Mutations in a nanobody designed against HlyU

The target was the transcriptional activator HlyU from a Candidatus Competibacteraceae bacterium.

Target sequence: MAIGSLFKKFLGAGASTPPAAETVDYNGYQIQPQPKQQGGQFVTAGIIRKTIGEQLKEQTFIRADTHTSFDDACAHSVRKAQQIIDEQGDRLFEH

Starting nanobody, numbered sequentially along the chain: EVQLVESGGGLVQAGGSLRLSCVASGITISSNLIAWYRQPPGNERDWVATILGDIIDYADSVKGRFTVSRDNAKNTLYLQMNSLEPEDTATYYCWDNLSKIWGQGTLVTVSS

In silico complex, binder last:
Amino acid sequence: MAIGSLFKKFLGAGASTPPAAETVDYNGYQIQPQPKQQGGQFVTAGIIRKTIGEQLKEQTFIRADTHTSFDDACAHSVRKAQQIIDEQGDRLFEH
Amino acid sequence: EVQLVESGGGLVQAGGSLRLSCVASGITISSNLIAWYRQPPGNERDWVATILGDIIDYADSVKGRFTVSRDNAKNTLYLQMNSLEPEDTATYYCWDNLSKIWGQGTLVTVSS
């Protein structure tokens, strides 16, 4: 897993603001984990991006899985995004 | 006292359509993460769709055939199911993430 590069993110915050998660590169796509807070837990969610031609394409995904740890939610969000990319490729940006 | 009540299930031929409703009380559907799940006979519950605000996402198996919508004035979530297949046969549930409350379910049977 290439998640070990998150060393200067939410740990440095130590605040009440939601932490920002680093983008993960995967097969030419950029994955930004963006867990959504619901009560005391975090929901698997994020954004998948890729520049196609001259346009930056974005697709938001959200699931119903919850996690007690922001780190776990981020890891799950990356894995889910990788699964979406593997299954759909560029078609993930088409509705 | 959160309550979710599903309705609209029934028997339908393959290729047909149904619209399910989930009426909520004790929560506001426009602000909570709400999901549709289904449980085929003898199987585990499977995720179908999630809505949080304007963000909606679907399982691959239903994408393009099912559409989630809501009526905030009626505090009701809908699942429009088109092009139904026998594999869509299941009890359909809505679920509120914050309260962890499930509805009682509504049975959909798709015959070939």

All structures and effects on binding described here came from computer predictions of the complex, not from measurement.

The first design combined N32P and L33Y in the nanobody's CDR1 with L98I in CDR3, and it was predicted to bind far worse than the starting sequence. Leu33 had made a backbone hydrogen bond to the target's Gln38 and packed against Gln38, Val43 and Ile62, while the binder's Asn32 and Leu98 had only grazed the target near Gln38. The variant could not be placed reliably on HlyU. Proline may have distorted the loop, or tyrosine may have been too bulky for the leucine site, but the effects could not be separated. The starting nanobody remained the current lead.

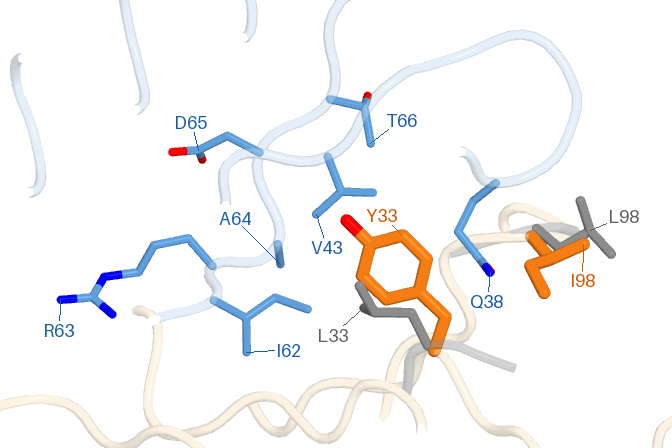
L33Y and L98I, overlaid on the earlier pose near target Gln38, Val43 and Ile62, with old side chains in gray, new ones in orange and target residues in blue. The close-ups each come from a single predicted structure, whose polar contacts are dashed; the text follows the consensus of the predictions, so the two can differ.

With N97S in CDR3, predicted affinity was higher. Asn97 had lain beside the target's Gln38, Val43, Ala64 and Thr66 while making little contact with any of them. Serine formed a hydrogen bond to Gln38, and the binder's Lys100 gained one to Thr66. The shorter polar side chain probably let the loop settle against this surface. The design became the current lead.

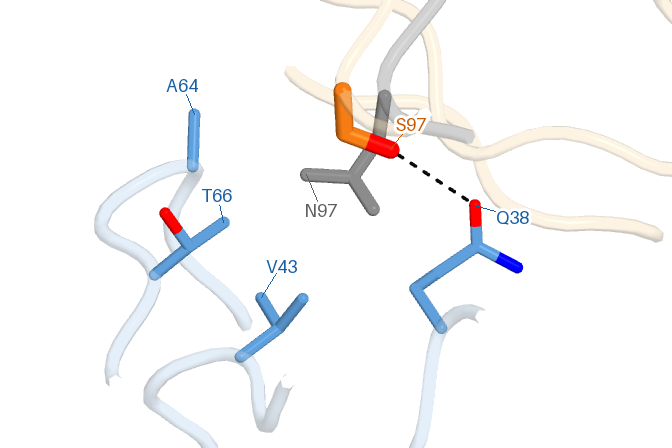
N97S beside target Gln38, Val43, Ala64 and Thr66.

The next design paired N32S in CDR1 with L98I in CDR3 and was predicted to bind better. Ser32, like the asparagine before it, only brushed the target's Gln38. Leu98 had packed against Gln38, and isoleucine extended that packing to Gln41, possibly because its branch nearer the backbone fitted these glutamines more closely. The backbone hydrogen bond to Gln38 passed from the binder's Leu33 to Ser31, and Leu33 stopped packing against Gln38 and Ala64. The binder's Ser97 now bonded to the backbone of target Ala64. Neither mutation could be credited alone, and both were carried into the current lead.

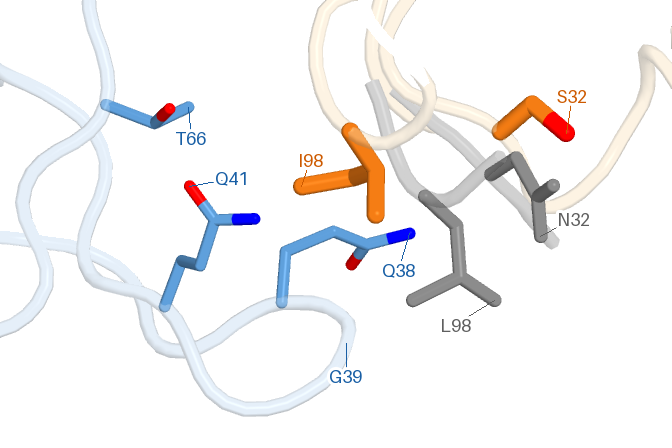
L98I and N32S near target Gln38, Gly39, Gln41 and Thr66.

S97M made the nanobody far less likely to bind, by the model. The serine had been hydrogen bonded to the backbone of the target's Ala64, and with methionine no dependable complex emerged. Methionine is longer and has no hydroxyl, so it probably struggled to fit where a small polar group had lain close to the target's main chain. The current lead kept Ser97.

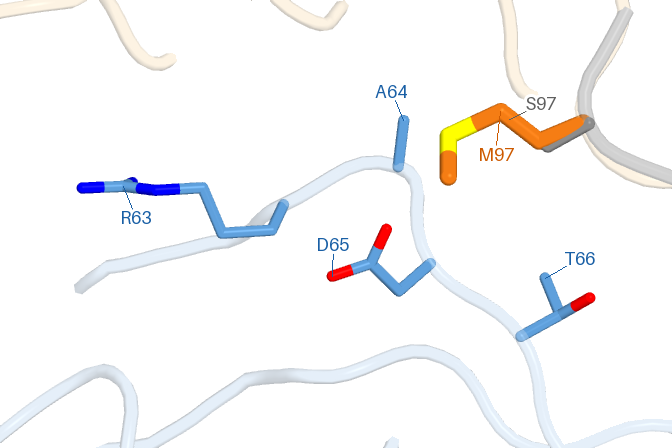
S97M, overlaid on the earlier pose beside target Arg63, Ala64, Asp65 and Thr66.

A design with L33Q in CDR1 and T50Y in CDR2 was predicted to bind much worse. Leu33 had packed against the target's Val43, and Thr50 against Ile62 and Arg63. The new arrangement was too uncertain for contacts to be assigned. Glutamine would put a polar amide against a nonpolar valine, and tyrosine would put a large ring where a compact threonine had sufficed. Either could have caused the loss, and neither was kept.

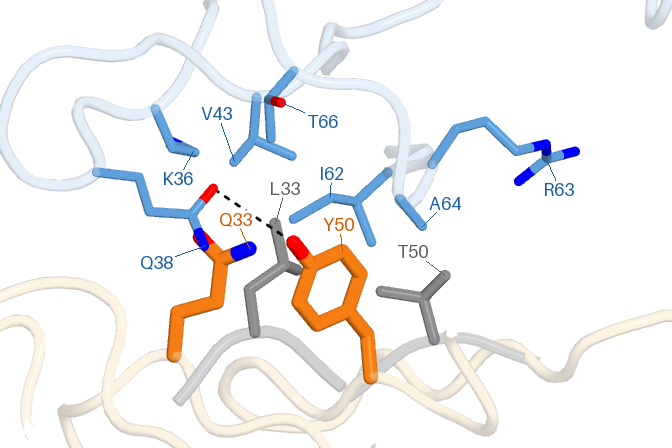
T50Y and L33Q near target Gln38, Val43, Ile62 and Arg63.

The CDR1 mutation I34M lowered predicted affinity. Neither isoleucine nor methionine made steady contact with the target, but the surrounding interface shifted. The binder's Leu33 regained its backbone bond to target Gln38 and its packing on Ala64, and Lys100 bonded to Gln41. Meanwhile, Ser97 lost its bond to the Ala64 backbone and Ile98 stopped packing against Gln41. Residue 34 usually points into a nanobody's core, so it may have acted by repositioning the loops. The current lead was unchanged.

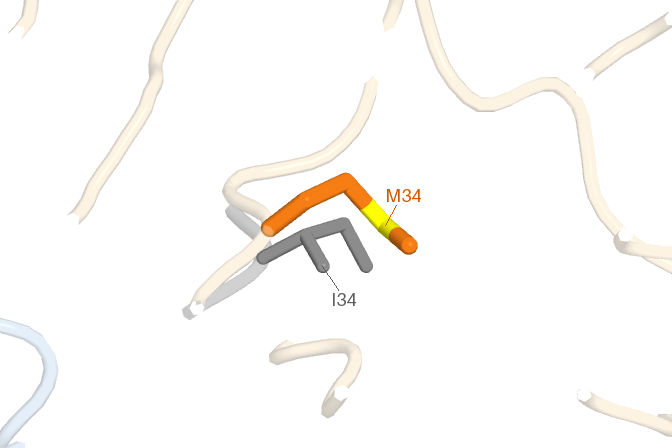
I34M, with no target residue close enough to be drawn.

T28D and S31N in CDR1, together with W95L in CDR3, were predicted to be helpful. Position 28 had no steady target contact before or after. Asn31 preserved the hydrogen bond that Ser31 had made to the target's Gln38, as a bond through the backbone need not depend on the side chain. Trp95 had only skimmed target Ala64, and leucine made no lasting contact. The visible gain lay elsewhere, in a backbone hydrogen bond from the binder's Ile98 to target Gln41. The mutations may have helped CDR3 settle, although the contacts did not show which was responsible. All three entered the current lead.

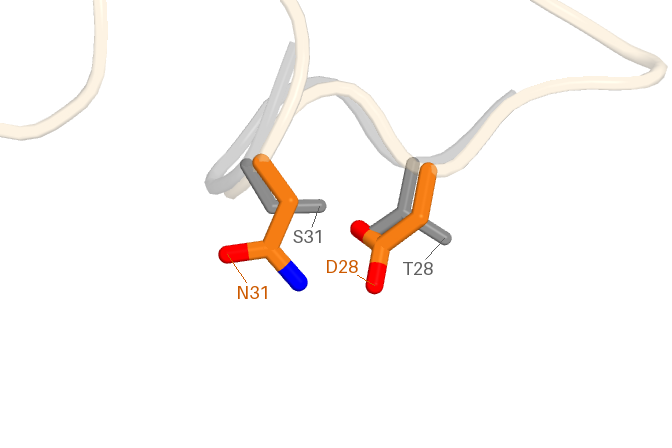
S31N and T28D, with no target residue close enough to be drawn.

Predicted affinity fell sharply with I98D in CDR3. Isoleucine had packed against the target's Gln38 and Gln41 and made a backbone bond to Gln41. Aspartate replaced these contacts with a hydrogen bond to Gln38, while the binder's Leu33 picked up packing on target Ala64. Glutamines have polar tips but also methylene groups that a nonpolar side chain can cover. A new hydrogen bond apparently did not repay the loss of that packing and of the backbone bond, so Ile98 stayed.

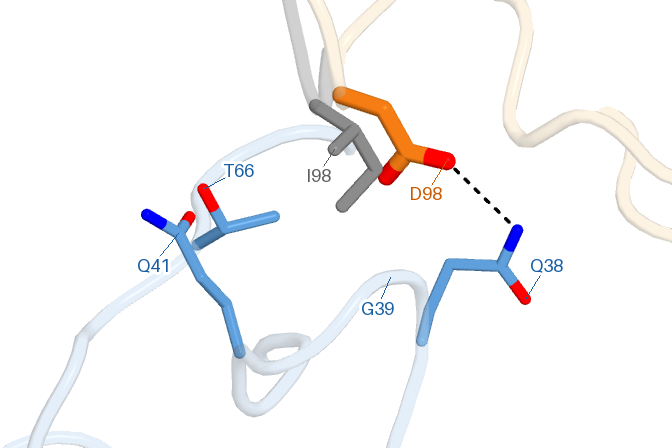
I98D beside target Gln38, Gly39, Gln41 and Thr66.

The design carrying L33G, D57N and S97R, one in each CDR, was much less likely to bind, by the model. Leu33 had covered the target's Val43, and Ser97 had bonded to the Ala64 backbone. Asp57 in CDR2 had packed against target Ile62, bonded to its backbone and formed a salt bridge with Arg63. No reliable binding geometry was found for the variant. Glycine removed a packing side chain, asparagine removed a negative charge, and arginine added bulk and positive charge at the serine site. Any of these could have mattered, and the design was discarded.

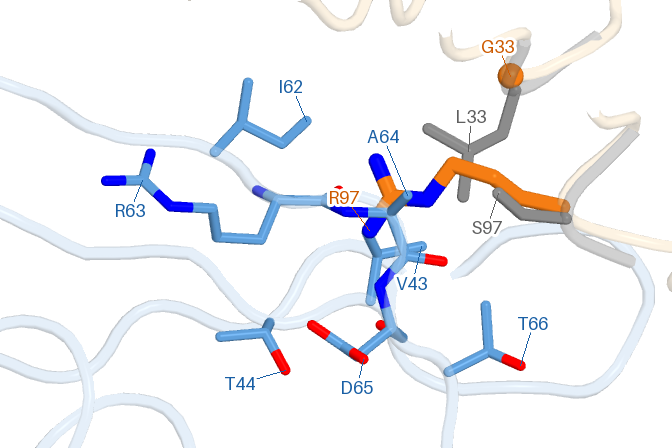
S97R and L33G, overlaid on the earlier pose near target Val43, Ile62, Arg63 and Ala64.

Combining D57K in CDR2 with S97F in CDR3 was predicted to be very harmful. The model could not settle on a complex. Lysine put a positive charge where Asp57 had paired with the target's Arg63, and phenylalanine put a large ring without a hydrogen bonding group where Ser97 had met the Ala64 backbone. Repulsion and crowding were both plausible, but since position 57 changed only in company with position 97, its own importance remained an inference. The current lead stood.

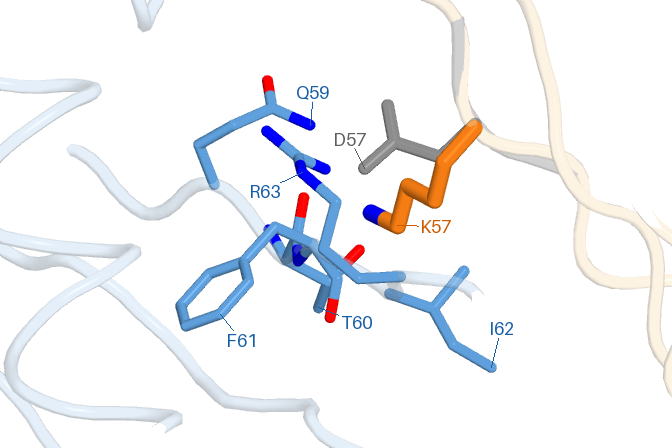
D57K, overlaid on the earlier pose beside target Phe61, Ile62 and Arg63.

L52I in CDR2 and K100S in CDR3 together gave lower predicted affinity. Leu52 had packed against the target's Gln38 and Ile62, whereas isoleucine reached only Gln38, and the binder's Thr50 also lost its packing on Ile62. Lys100 had hydrogen bonded to target Thr66, but the much shorter serine made no steady contact. The loss could have come from either site, and neither mutation was retained.

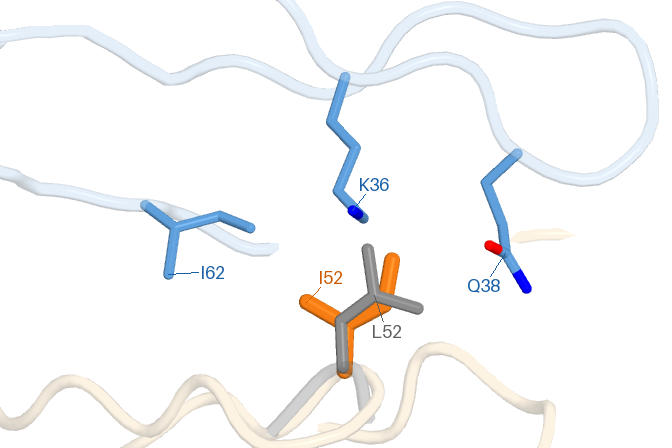
L52I near target Lys36, Gln38 and Ile62.

When L52I was paired with S97R, the design was predicted to bind far worse. It had no trustworthy placement on the target, so the fate of Leu52's contacts with target Gln38 and Ile62 could not be followed. Because the previous design had stayed docked with Ile52, suspicion fell mainly on arginine replacing the small serine beside target Ala64, though this mutation was not tested alone. The current lead was kept.

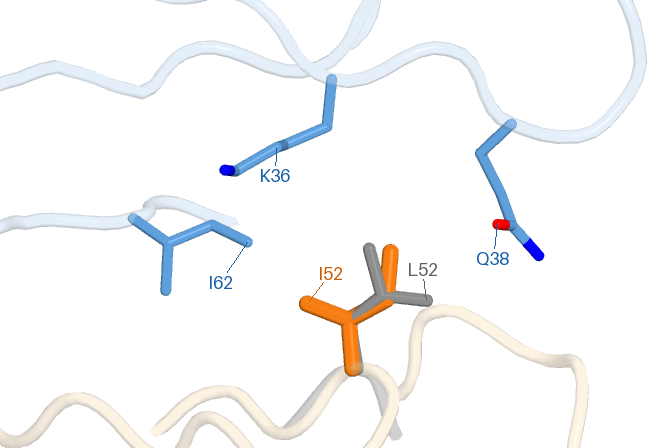
L52I, overlaid on the earlier pose near target Lys36, Gln38 and Ile62.

Two adjacent CDR3 mutations, S97N and I98D, gave a design with much lower predicted affinity. Ser97 and Ile98 had together linked the loop to the target's Ala64, Gln38 and Gln41, and without them the modelled complex was unreliable. I98D had already been predicted to be very harmful alone, so this design revealed little about the asparagine. It was set aside.

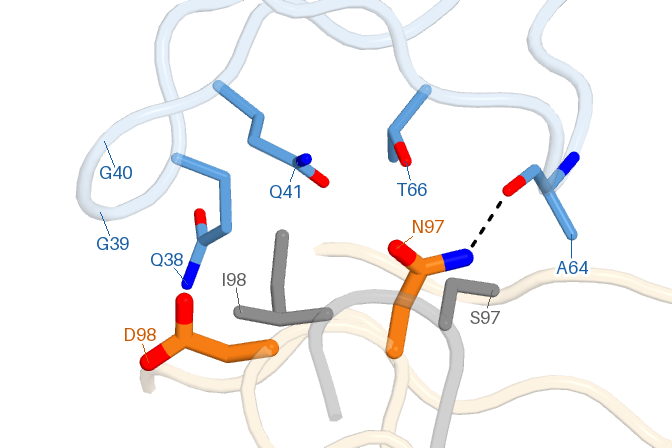
I98D and S97N near target Gln38, Gln41, Ala64 and Thr66.

S97N by itself, which restored the starting residue, was also predicted to bind far worse than the current lead. Asparagine kept the hydrogen bond to the backbone of target Ala64 and added packing against that residue, and the binder's Leu52 gained contact with target Lys36. These contacts did not explain the loss. The result nevertheless agreed with the earlier gain from N97S and suggested that small size mattered here as well as hydrogen bonding. Serine was retained.

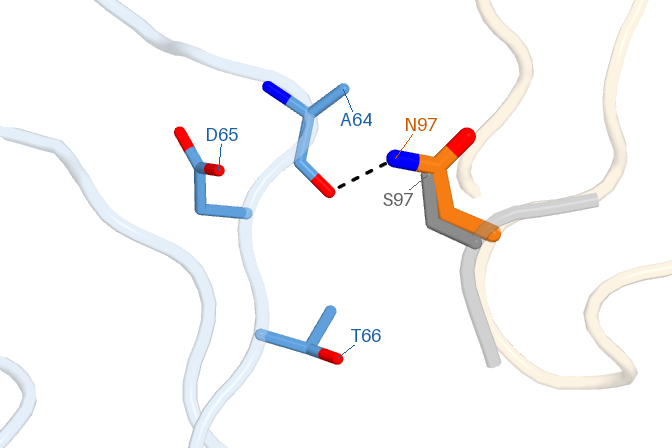
S97N beside target Ala64, Asp65 and Thr66.

K100I in CDR3 was predicted to be strongly harmful. The lysine's hydrogen bond to the target's Thr66 disappeared, isoleucine found no steady contact, and the binder's Ile98 lost its backbone bond to target Gln41. Serine had also failed to engage the target from this position, suggesting that lysine's long reach and polar tip were both useful and may have helped hold the loop in place. Lys100 remained in the current lead.

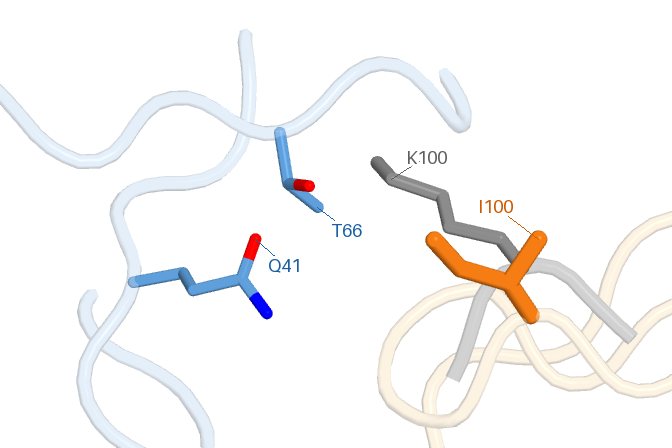
K100I near target Gln41 and Thr66.

A design with L52F in CDR2 and I98V in CDR3 was less likely to bind, by the model. Phenylalanine kept leucine's packing on the target's Gln38 and Ile62 and extended it to Lys36, while the binder's Asp57 gained contact with target Phe61. Valine kept the packing on Gln38 and the backbone bond to Gln41 but no longer packed against Gln41. Shortening residue 98 may have cost more than the ring supplied, or the ring itself may have fitted poorly. Neither mutation was carried forward.

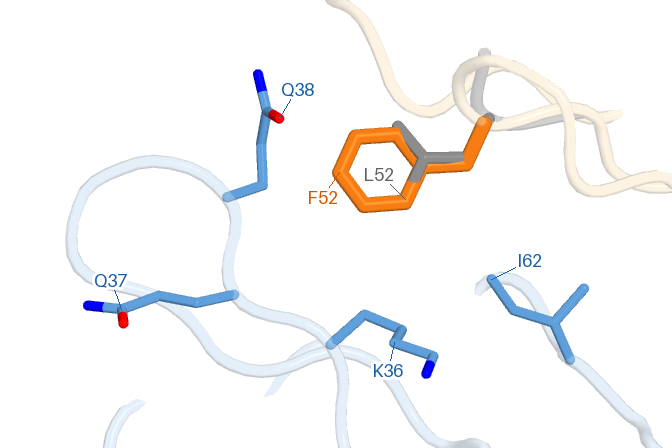
L52F near target Lys36, Gln37, Gln38 and Ile62.

The best design overall therefore carried T28D, S31N, N32S, W95L, N97S and L98I. It was predicted to bind far better than the starting nanobody, and its interface was modelled with confidence.

Final sequence: EVQLVESGGGLVQAGGSLRLSCVASGIDISNSLIAWYRQPPGNERDWVATILGDIIDYADSVKGRFTVSRDNAKNTLYLQMNSLEPEDTATYYCLDSISKIWGQGTLVTVSS

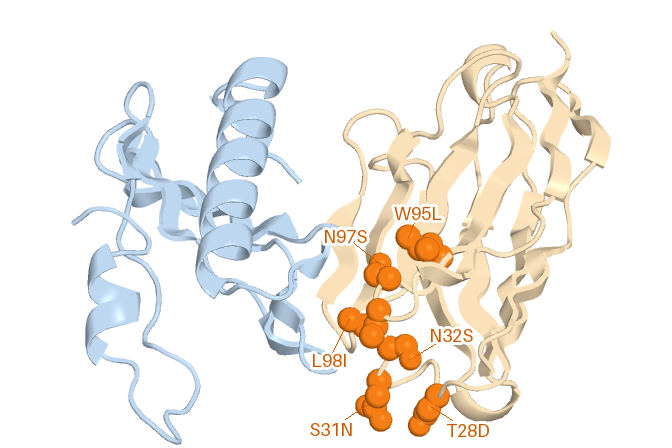
The final complex, with the target in pale blue, the binder in pale orange and side chains that differ from the start as orange spheres.

The predictions favored a binder that covered the target's strand residues Gln38, Gln41, Val43, Ile62 and Thr66, along with the loop residues Arg63 and Ala64. The clearest preferences were in CDR3: a small serine at 97 bonding to the Ala64 backbone, a nonpolar isoleucine at 98 packing against Gln38 and Gln41 with a backbone bond to Gln41, and a long lysine at 100 reaching Thr66.

Elsewhere, the favored design used the backbone of Asn31 to bond to target Gln38, Leu33 to cover Val43, and Thr50, Leu52 and Ile55 to pack around Ile62. An acidic Asp57 paired with target Arg63. In the framework, Tyr37 and Trp47 rested on target Ala64 and Arg63, and Asp60 packed against helical Gln88 and formed a salt bridge with Arg91. These assignments were less certain, because the binder positions were changed only in combinations or not at all.

The predictions argued against side chains larger than serine at 97, aspartate at 98, loss of lysine at 100 and methionine at the supporting position 34. More tentatively, they discouraged replacing Leu33 or Leu52, enlarging Thr50 or removing the negative charge at 57. An added contact was no guarantee of higher predicted affinity.